A helical minibinder against a bacterial antibiotic biosynthesis monooxygenase

The starting design is an 88-residue minibinder that rests its second and third helices against a mostly helical surface of a bacterial antibiotic biosynthesis monooxygenase. Every structure and every change in binding described here comes from computation, not from measurement.

Target sequence: MIARVWRGWTAPDDADRYERLLRTEILPDIAAQSGEGFRGAAVYRRPDGDDVAFMTVLRFASMDAVRRFVGTDPQEAHVPPAARALLRRFEDEAAHYDVVVDNREQ

Starting binder sequence: SNMSAEELAEELERVLDRMRSLIESADDSNPEAVRHFNFKYEILLDAFANLKEQYASGKISQEQLRSYLREMIEMGQRAMRRFIRRMQ

Predicted complex (target, then binder):
């Protein structure tokens, strides 16, 4: 189990629009395109100085599933143009972690 | 693709105009579908303006501009097909 972690920041006035874009477009498209290798997502947001920080955590069965999702260098971030319009800044690379403990219910 | 950045920008403008026309002609039978489609339209409109500014300021290359324009055209076309289907 792999967690792919990526962070981006919006202006406060754009945060709700970005969250809606994630919920209604970006994450559903990832789920539809990734198939059974995709195991879900969690998105976290918080105030961060003059910005709102977002952390997107995508879960995949393996690094092979991640490579099928990105199609190229797995560390390179995929930032759709619609997201780029709402993000003031974002990480150039996504980080990958082995999921070693997951004690969430259900 | 053989289309120039200018040709792709013109194509995206046509896509956005069609999206606006669909919103303006929509009836009241499915207001949630209209609101969701209008959200996509507004996002793409803002994204296009932002993309032109990034290119003019040298933050992205012409090749990046072409790639992003193709993605936005595809997003708009897909959004229109889904919307038309939901309004039937």
């Amino acid at each position: 189990m792999i967690a792919r972690v990526w962070r981006g920041w919006t202006a406060p006035d754009d945060a709700d629009r970005y969250e809606r874009l994630l919920r209604t477009e970006i994450l559903p498209d990832i789920a539809a395109q990734s198939g059974e290798g995709f195991r879900g997502a969690a998105v976290y947001r918080r105030p961060d100085g003059d910005d709102v920080a977002f952390m997107t955590v995508l879960r995949f069965a393996s690094m092979d599933a991640v490579r099928r999702f990105v199609g190229t260098d797995p560390q390179e971030a995929h930032v759709p143009p619609a997201a780029r319009a709402l993000l003031r800044r974002f990480e150039d690379e996504a980080a990958h972690y082995d999921v070693v403990v997951d004690n969430r219910e259900q | 693709s053989n289309m120039s950045a200018e040709e792709l920008a013109e194509e995206l403008e046509r896509v956005l105009d069609r999206m606006r026309s669909l919103i303006e002609s929509a009836d009241d039978s499915n207001p949630e579908a209209v609101r969701h489609f209008n959200f996509k339209y507004e996002i793409l409109l803002d994204a296009f303006a932002n993309l032109k500014e990034q290119y003019a300021s040298g933050k992205i290359s012409q090749e990046q501009l072409r790639s992003y324009l193709r993605e936005m055209i595809e997003m708009g076309q897909r959004a229109m097909r889904r919307f038309i289907r939901r309004m039937q």

On binder helix 2, Phe39 lies against target Arg17, Arg20 and Leu21, Ile43 against target Ala82 and Leu86, and Asn50 against target Ala85. On helix 3, Tyr68, Glu71 and Met72 gather around target Pro81. Salt bridges join binder Lys40, Asp46 and Arg78 to target Glu25, Arg17 and Asp29, respectively. Each design makes one swap in the current lead, the best binder so far, and is compared with it.

The swap p.Tyr68Phe, on helix 3, is predicted to strengthen binding. Tyrosine leans on target Pro81 and Arg84 and hydrogen-bonds to the arginine. Phenylalanine keeps the packing without that bond, suggesting that the ring is the useful part, although the contacts do not explain the gain. This design becomes the current lead.

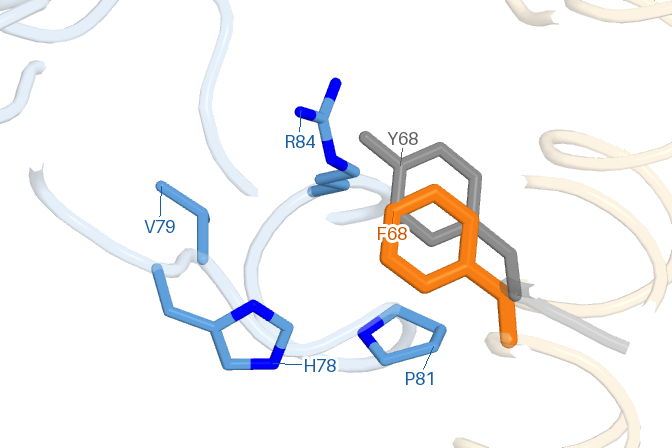
Close-up of p.Tyr68Phe, with the old side chain gray, the new one orange, and target His78, Val79, Pro81 and Arg84 blue. Here and below, any dashes link polar atoms that lie close in one sampled model; the text counts only contacts that most of the models share.

At the same position, p.Phe68His is predicted to weaken binding greatly. Phenylalanine sits against target Pro81 and Arg84, whereas the histidine design cannot be placed reliably. A smaller, more polar ring probably makes a poor partner for proline's hydrocarbon surface.

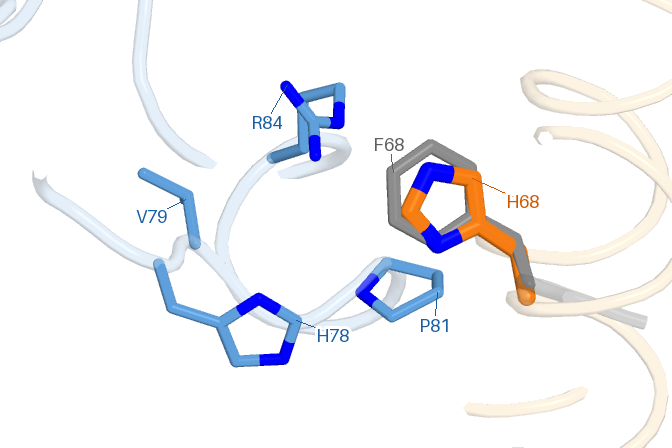
The swap p.Phe68His beside target His78, Val79, Pro81 and Arg84.

With p.Phe68Arg, binding is predicted to weaken sharply. No dependable bound arrangement emerges. Plausibly, a flexible charged chain cannot replace the ring on target Pro81, and it would bring positive charge close to target Arg84. Binder Phe68 stays.

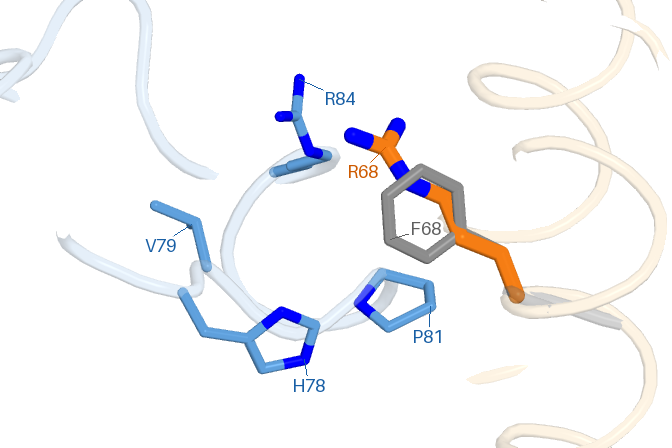
The p.Phe68Arg design laid onto the earlier pose, with target His78, Val79, Pro81 and Arg84.

On helix 2, p.Arg35Asp is predicted to strengthen binding by a large margin. The binder's arginine only grazes target Arg20, while aspartate forms a salt bridge with it. Reversing the charge likely turns a repulsion into an attraction. The swap is carried forward.

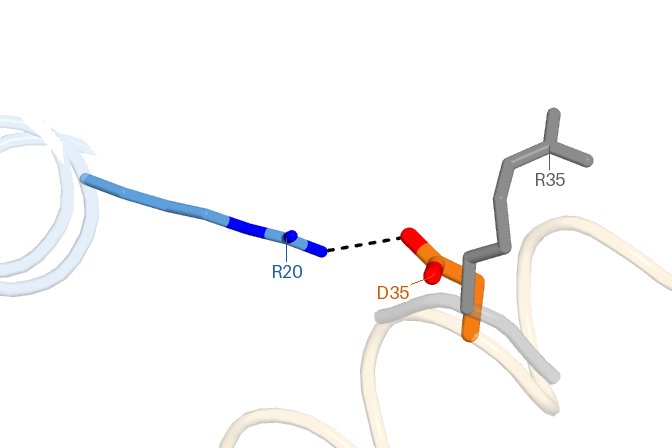
The swap p.Arg35Asp next to target Arg20.

The design with p.Arg82Leu, on helix 3, leaves predicted binding about the same. A salt bridge to target Asp29 disappears, and leucine finds no lasting partner. The bridge apparently adds little, as is common when water competes for both charges. The current lead is unchanged.

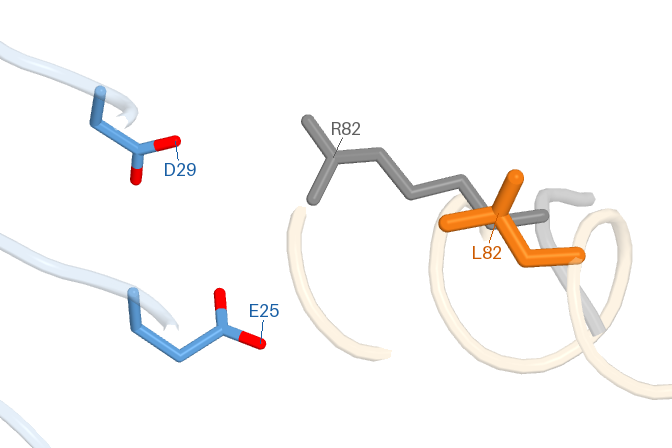
A view of p.Arg82Leu with target Glu25 and Asp29.

Adding a hydroxyl on helix 2 through p.Phe39Tyr is predicted to weaken binding severely. Phenylalanine nestles against target Arg17, Arg20 and Leu21, but the tyrosine design has no trustworthy placement. The leucine and the arginines' hydrocarbon stems may form a site where a hydroxyl loses water without gaining a partner.

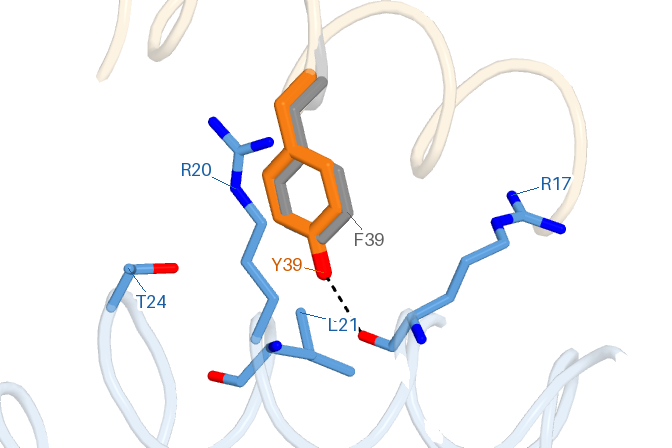
The swap p.Phe39Tyr among target Arg17, Arg20, Leu21 and Thr24.

On helix 3, p.Met72Leu is predicted to strengthen binding. Leucine keeps methionine's contact with target Pro81, and binder Leu51 now reaches that proline too. A compact, less flexible hydrophobic side chain may let the helices close more snugly around it. This design takes over as the current lead.

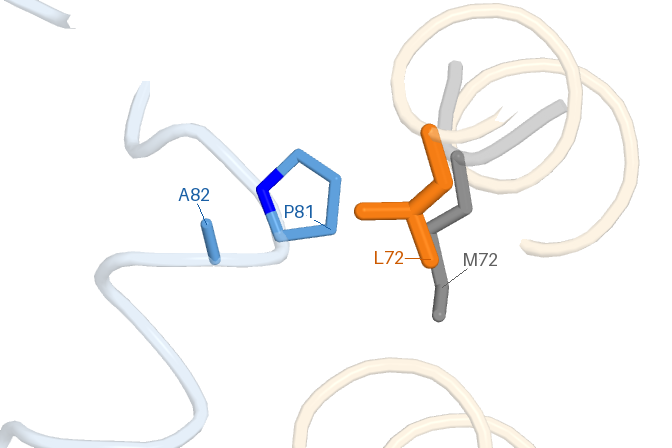
Close-up of p.Met72Leu with target Pro81 and Ala82.

The swap p.Arg82Lys makes little difference to predicted binding and is not kept. In the current lead, binder Arg82 merely brushes target Thr24, and lysine holds no consistent contact. The position appears to be peripheral.

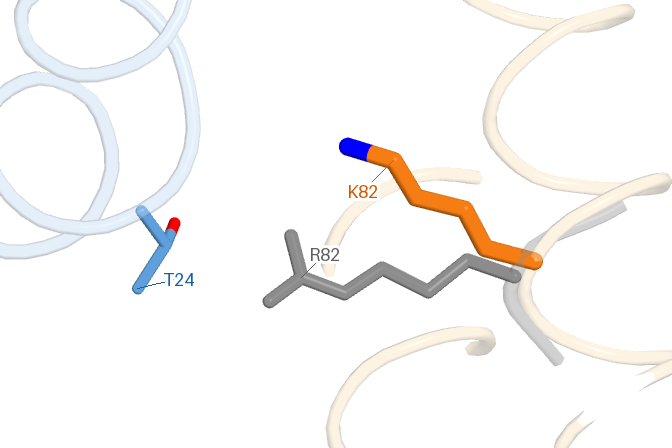
The swap p.Arg82Lys near target Thr24.

Enlarging a ring with p.Phe39Trp leaves predicted binding essentially level. Tryptophan covers target Arg17, Arg20 and Leu21 as phenylalanine does. Binder His36 gains a hydrogen bond to target Arg20, while binder Ile43 loses touch with target Ala82. The site seems to accept a larger, mostly nonpolar ring, but the current lead retains Phe39.

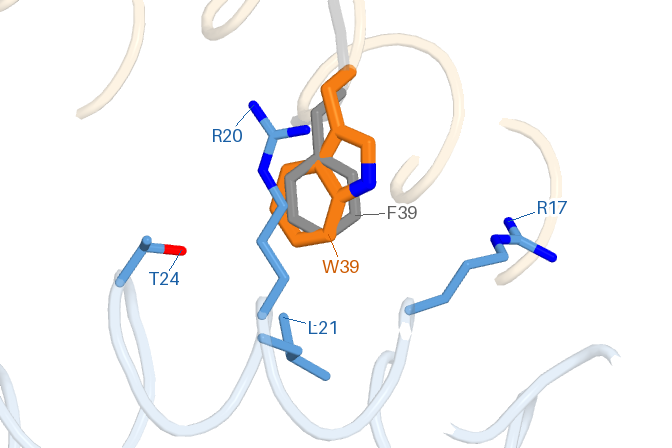
A view of p.Phe39Trp with target Arg17, Arg20, Leu21 and Thr24.

The design carrying p.Phe68Ile is predicted to weaken binding markedly. Phenylalanine here spans target His78, Pro81 and Arg84, while isoleucine reaches only Pro81. Binder Leu51, Glu71 and Arg78 also lose their links to target Pro81, His78 and Glu25, respectively. Hydrophobicity alone seems insufficient without the ring's reach and flat shape.

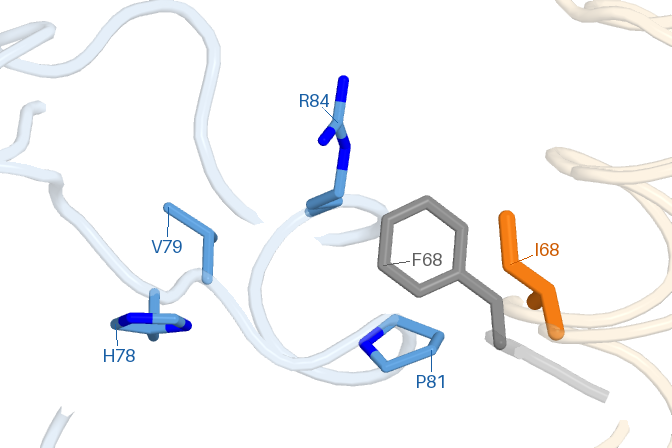
The swap p.Phe68Ile beside target His78, Val79, Pro81 and Arg84.

In the middle of helix 2, p.Ile43Gln is predicted to weaken binding greatly. Isoleucine rests on target Ala82, and with glutamine the binder's position becomes uncertain. A polar amide is probably costly to bury against this nonpolar patch.

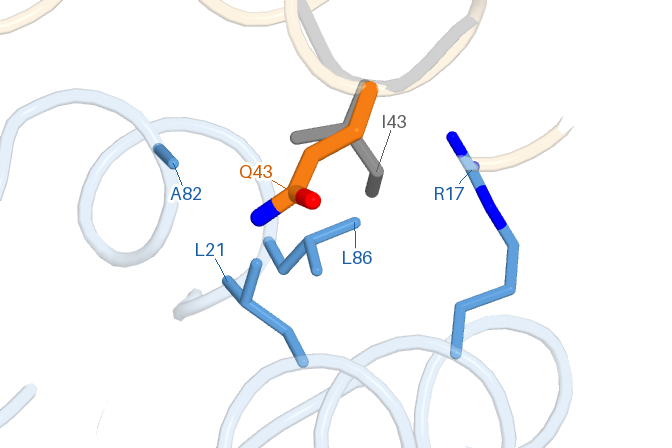
The p.Ile43Gln design laid onto the earlier pose, with target Arg17, Leu21, Ala82 and Leu86.

With p.Phe68Ala, binding is predicted to weaken. Alanine still touches target Pro81 but gives up target His78 and Arg84, and binder Leu51 comes off the proline. The penalty is smaller than for isoleucine, perhaps because a methyl group disturbs its neighbors less than a branched side chain does.

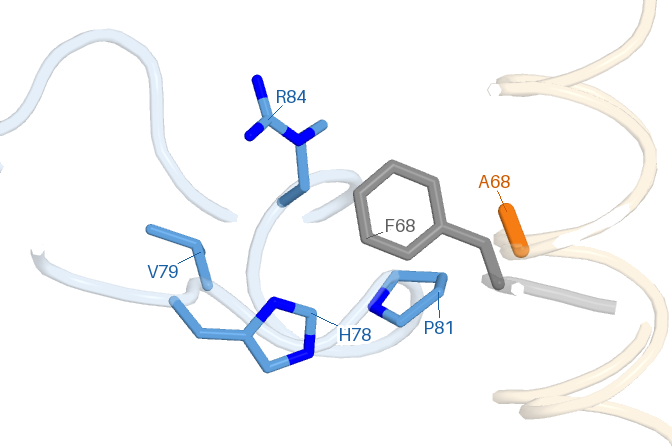
Close-up of p.Phe68Ala with target His78, Val79, Pro81 and Arg84.

Farther along helix 2, p.Asn50Ile is predicted to weaken binding. Both side chains lie against target Ala85. Binder Ile43 gains contact with target Leu86, but binder Glu71 loses its hydrogen bond to target His78. That trade does not clearly account for the result.

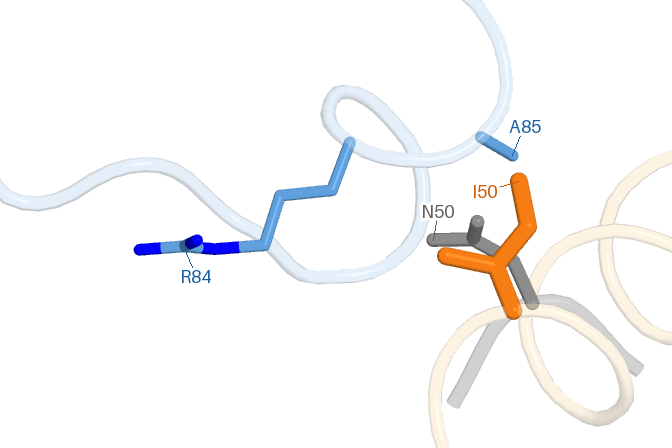
The swap p.Asn50Ile next to target Arg84 and Ala85.

The swap p.Leu72Trp is predicted to weaken binding substantially. Tryptophan keeps leucine's contact with target Pro81 and hydrogen-bonds to its backbone, and binder Glu71, Met75 and Arg82 gain contacts too. However, binder Leu51 and Phe68 leave the proline, and binder Asn50 leaves target Ala85. The bulky ring probably disrupts packing that matters more than the additions.

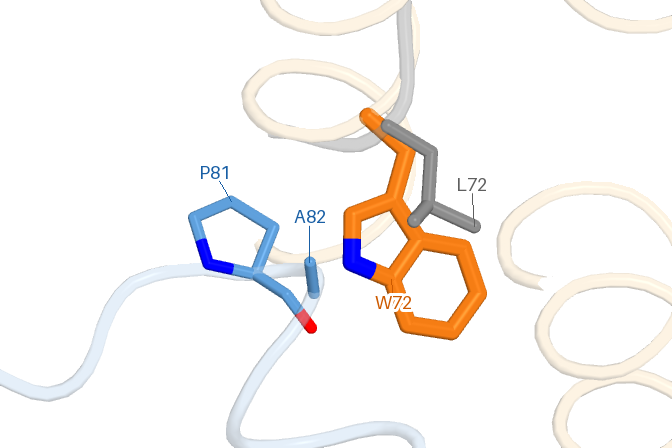
The swap p.Leu72Trp, with the old binder laid onto the new pose, beside target Pro81 and Ala82.

On helix 2, p.His36Asp is predicted to strengthen binding. Histidine rests against target Thr24, whereas aspartate joins binder Asp35 in salt-bridging target Arg20. An arginine's broad charged tip can engage neighboring carboxylates together, which may explain the benefit. This design is now the current lead.

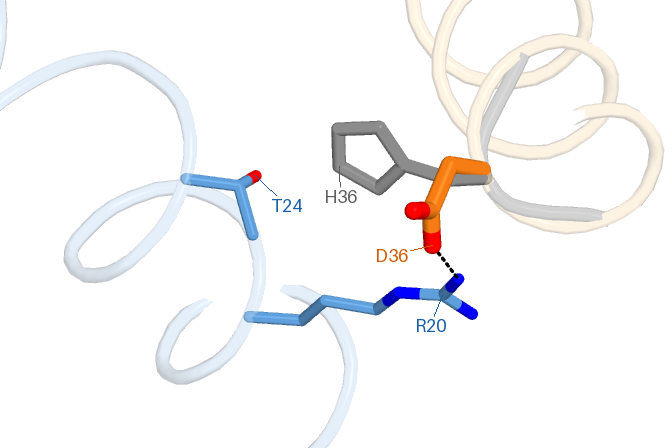
A view of p.His36Asp with target Arg20 and Thr24.

With p.Met75Gln, on helix 3, binding is predicted to weaken steeply. Methionine lies along target Glu25, while glutamine makes no persistent contact. Binder Arg78 loses its salt bridge to that glutamate, binder Arg82 gains one, and binder Lys40 shifts its packing there from target Thr24. Methionine's nonpolar surface may provide a fit that rearranged charges cannot replace.

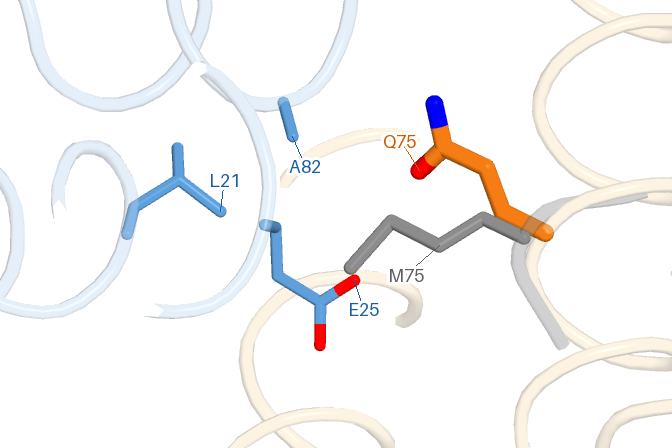
The swap p.Met75Gln among target Leu21, Glu25 and Ala82.

Restoring a hydroxyl with p.Phe68Tyr leaves predicted binding roughly unchanged, so the current lead stands. Both rings contact target Pro81 and Arg84, and binder Gln54 gains a hydrogen bond to that arginine. Phenylalanine's earlier advantage therefore seems to depend on the rest of the binder.

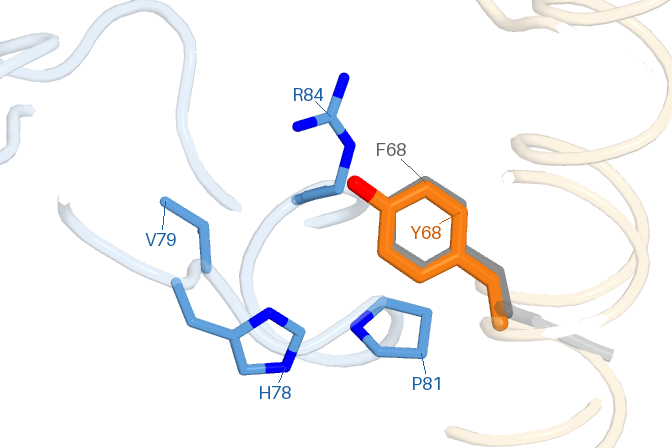
Close-up of p.Phe68Tyr with target His78, Val79, Pro81 and Arg84.

The swap p.Phe39Asn is predicted to weaken binding drastically. With the ring gone from target Arg17, Arg20 and Leu21, no convincing complex emerges. Asparagine is presumably too short and polar to cover that surface.

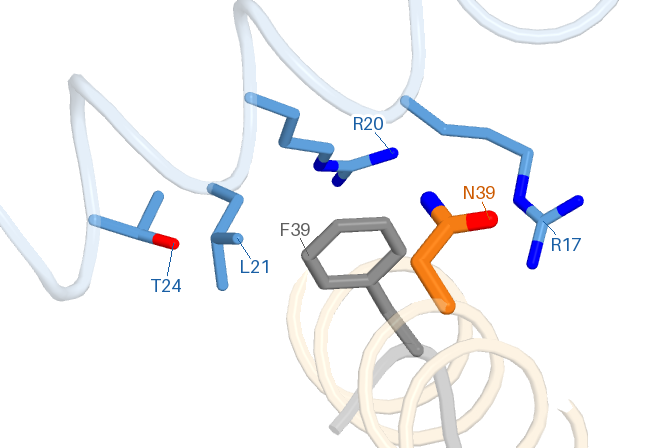
The swap p.Phe39Asn among target Arg17, Arg20, Leu21 and Thr24.

The best design in the series combines p.Arg35Asp, p.His36Asp, p.Tyr68Phe and p.Met72Leu. Together they are predicted to strengthen binding greatly over the start, and the interface is modelled with confidence.

Final binder sequence: SNMSAEELAEELERVLDRMRSLIESADDSNPEAVDDFNFKYEILLDAFANLKEQYASGKISQEQLRSFLRELIEMGQRAMRRFIRRMQ

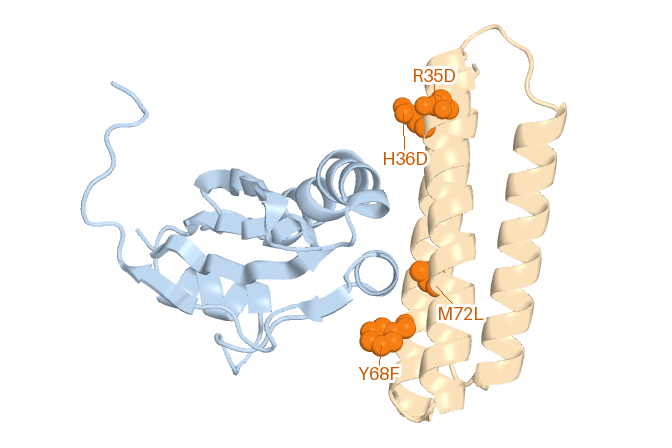
The whole final complex, with the target pale blue, the binder pale orange, and side chains that differ from the start as orange spheres.

For this target, the predictions favor nonpolar packing bordered by complementary charges. On binder helix 2, that means phenylalanine or tryptophan at 39 against target Arg17, Arg20 and Leu21, and isoleucine at 43 against target Ala82. On helix 3, it means phenylalanine or tyrosine at 68 and leucine at 72 around target Pro81, with methionine at 75. Aspartates at binder positions 35 and 36 suit target Arg20. Binder Asp46 pairs with target Arg17, and binder Lys40 and Arg78 with target Glu25, though no swap tests these bridges directly.

The predictions are indifferent to the swaps at binder position 82, and they disfavor isoleucine at 50 and alanine at 68. They weigh most heavily against tyrosine or asparagine at 39, glutamine at 43 or 75, tryptophan at 72, and histidine, arginine or isoleucine at 68.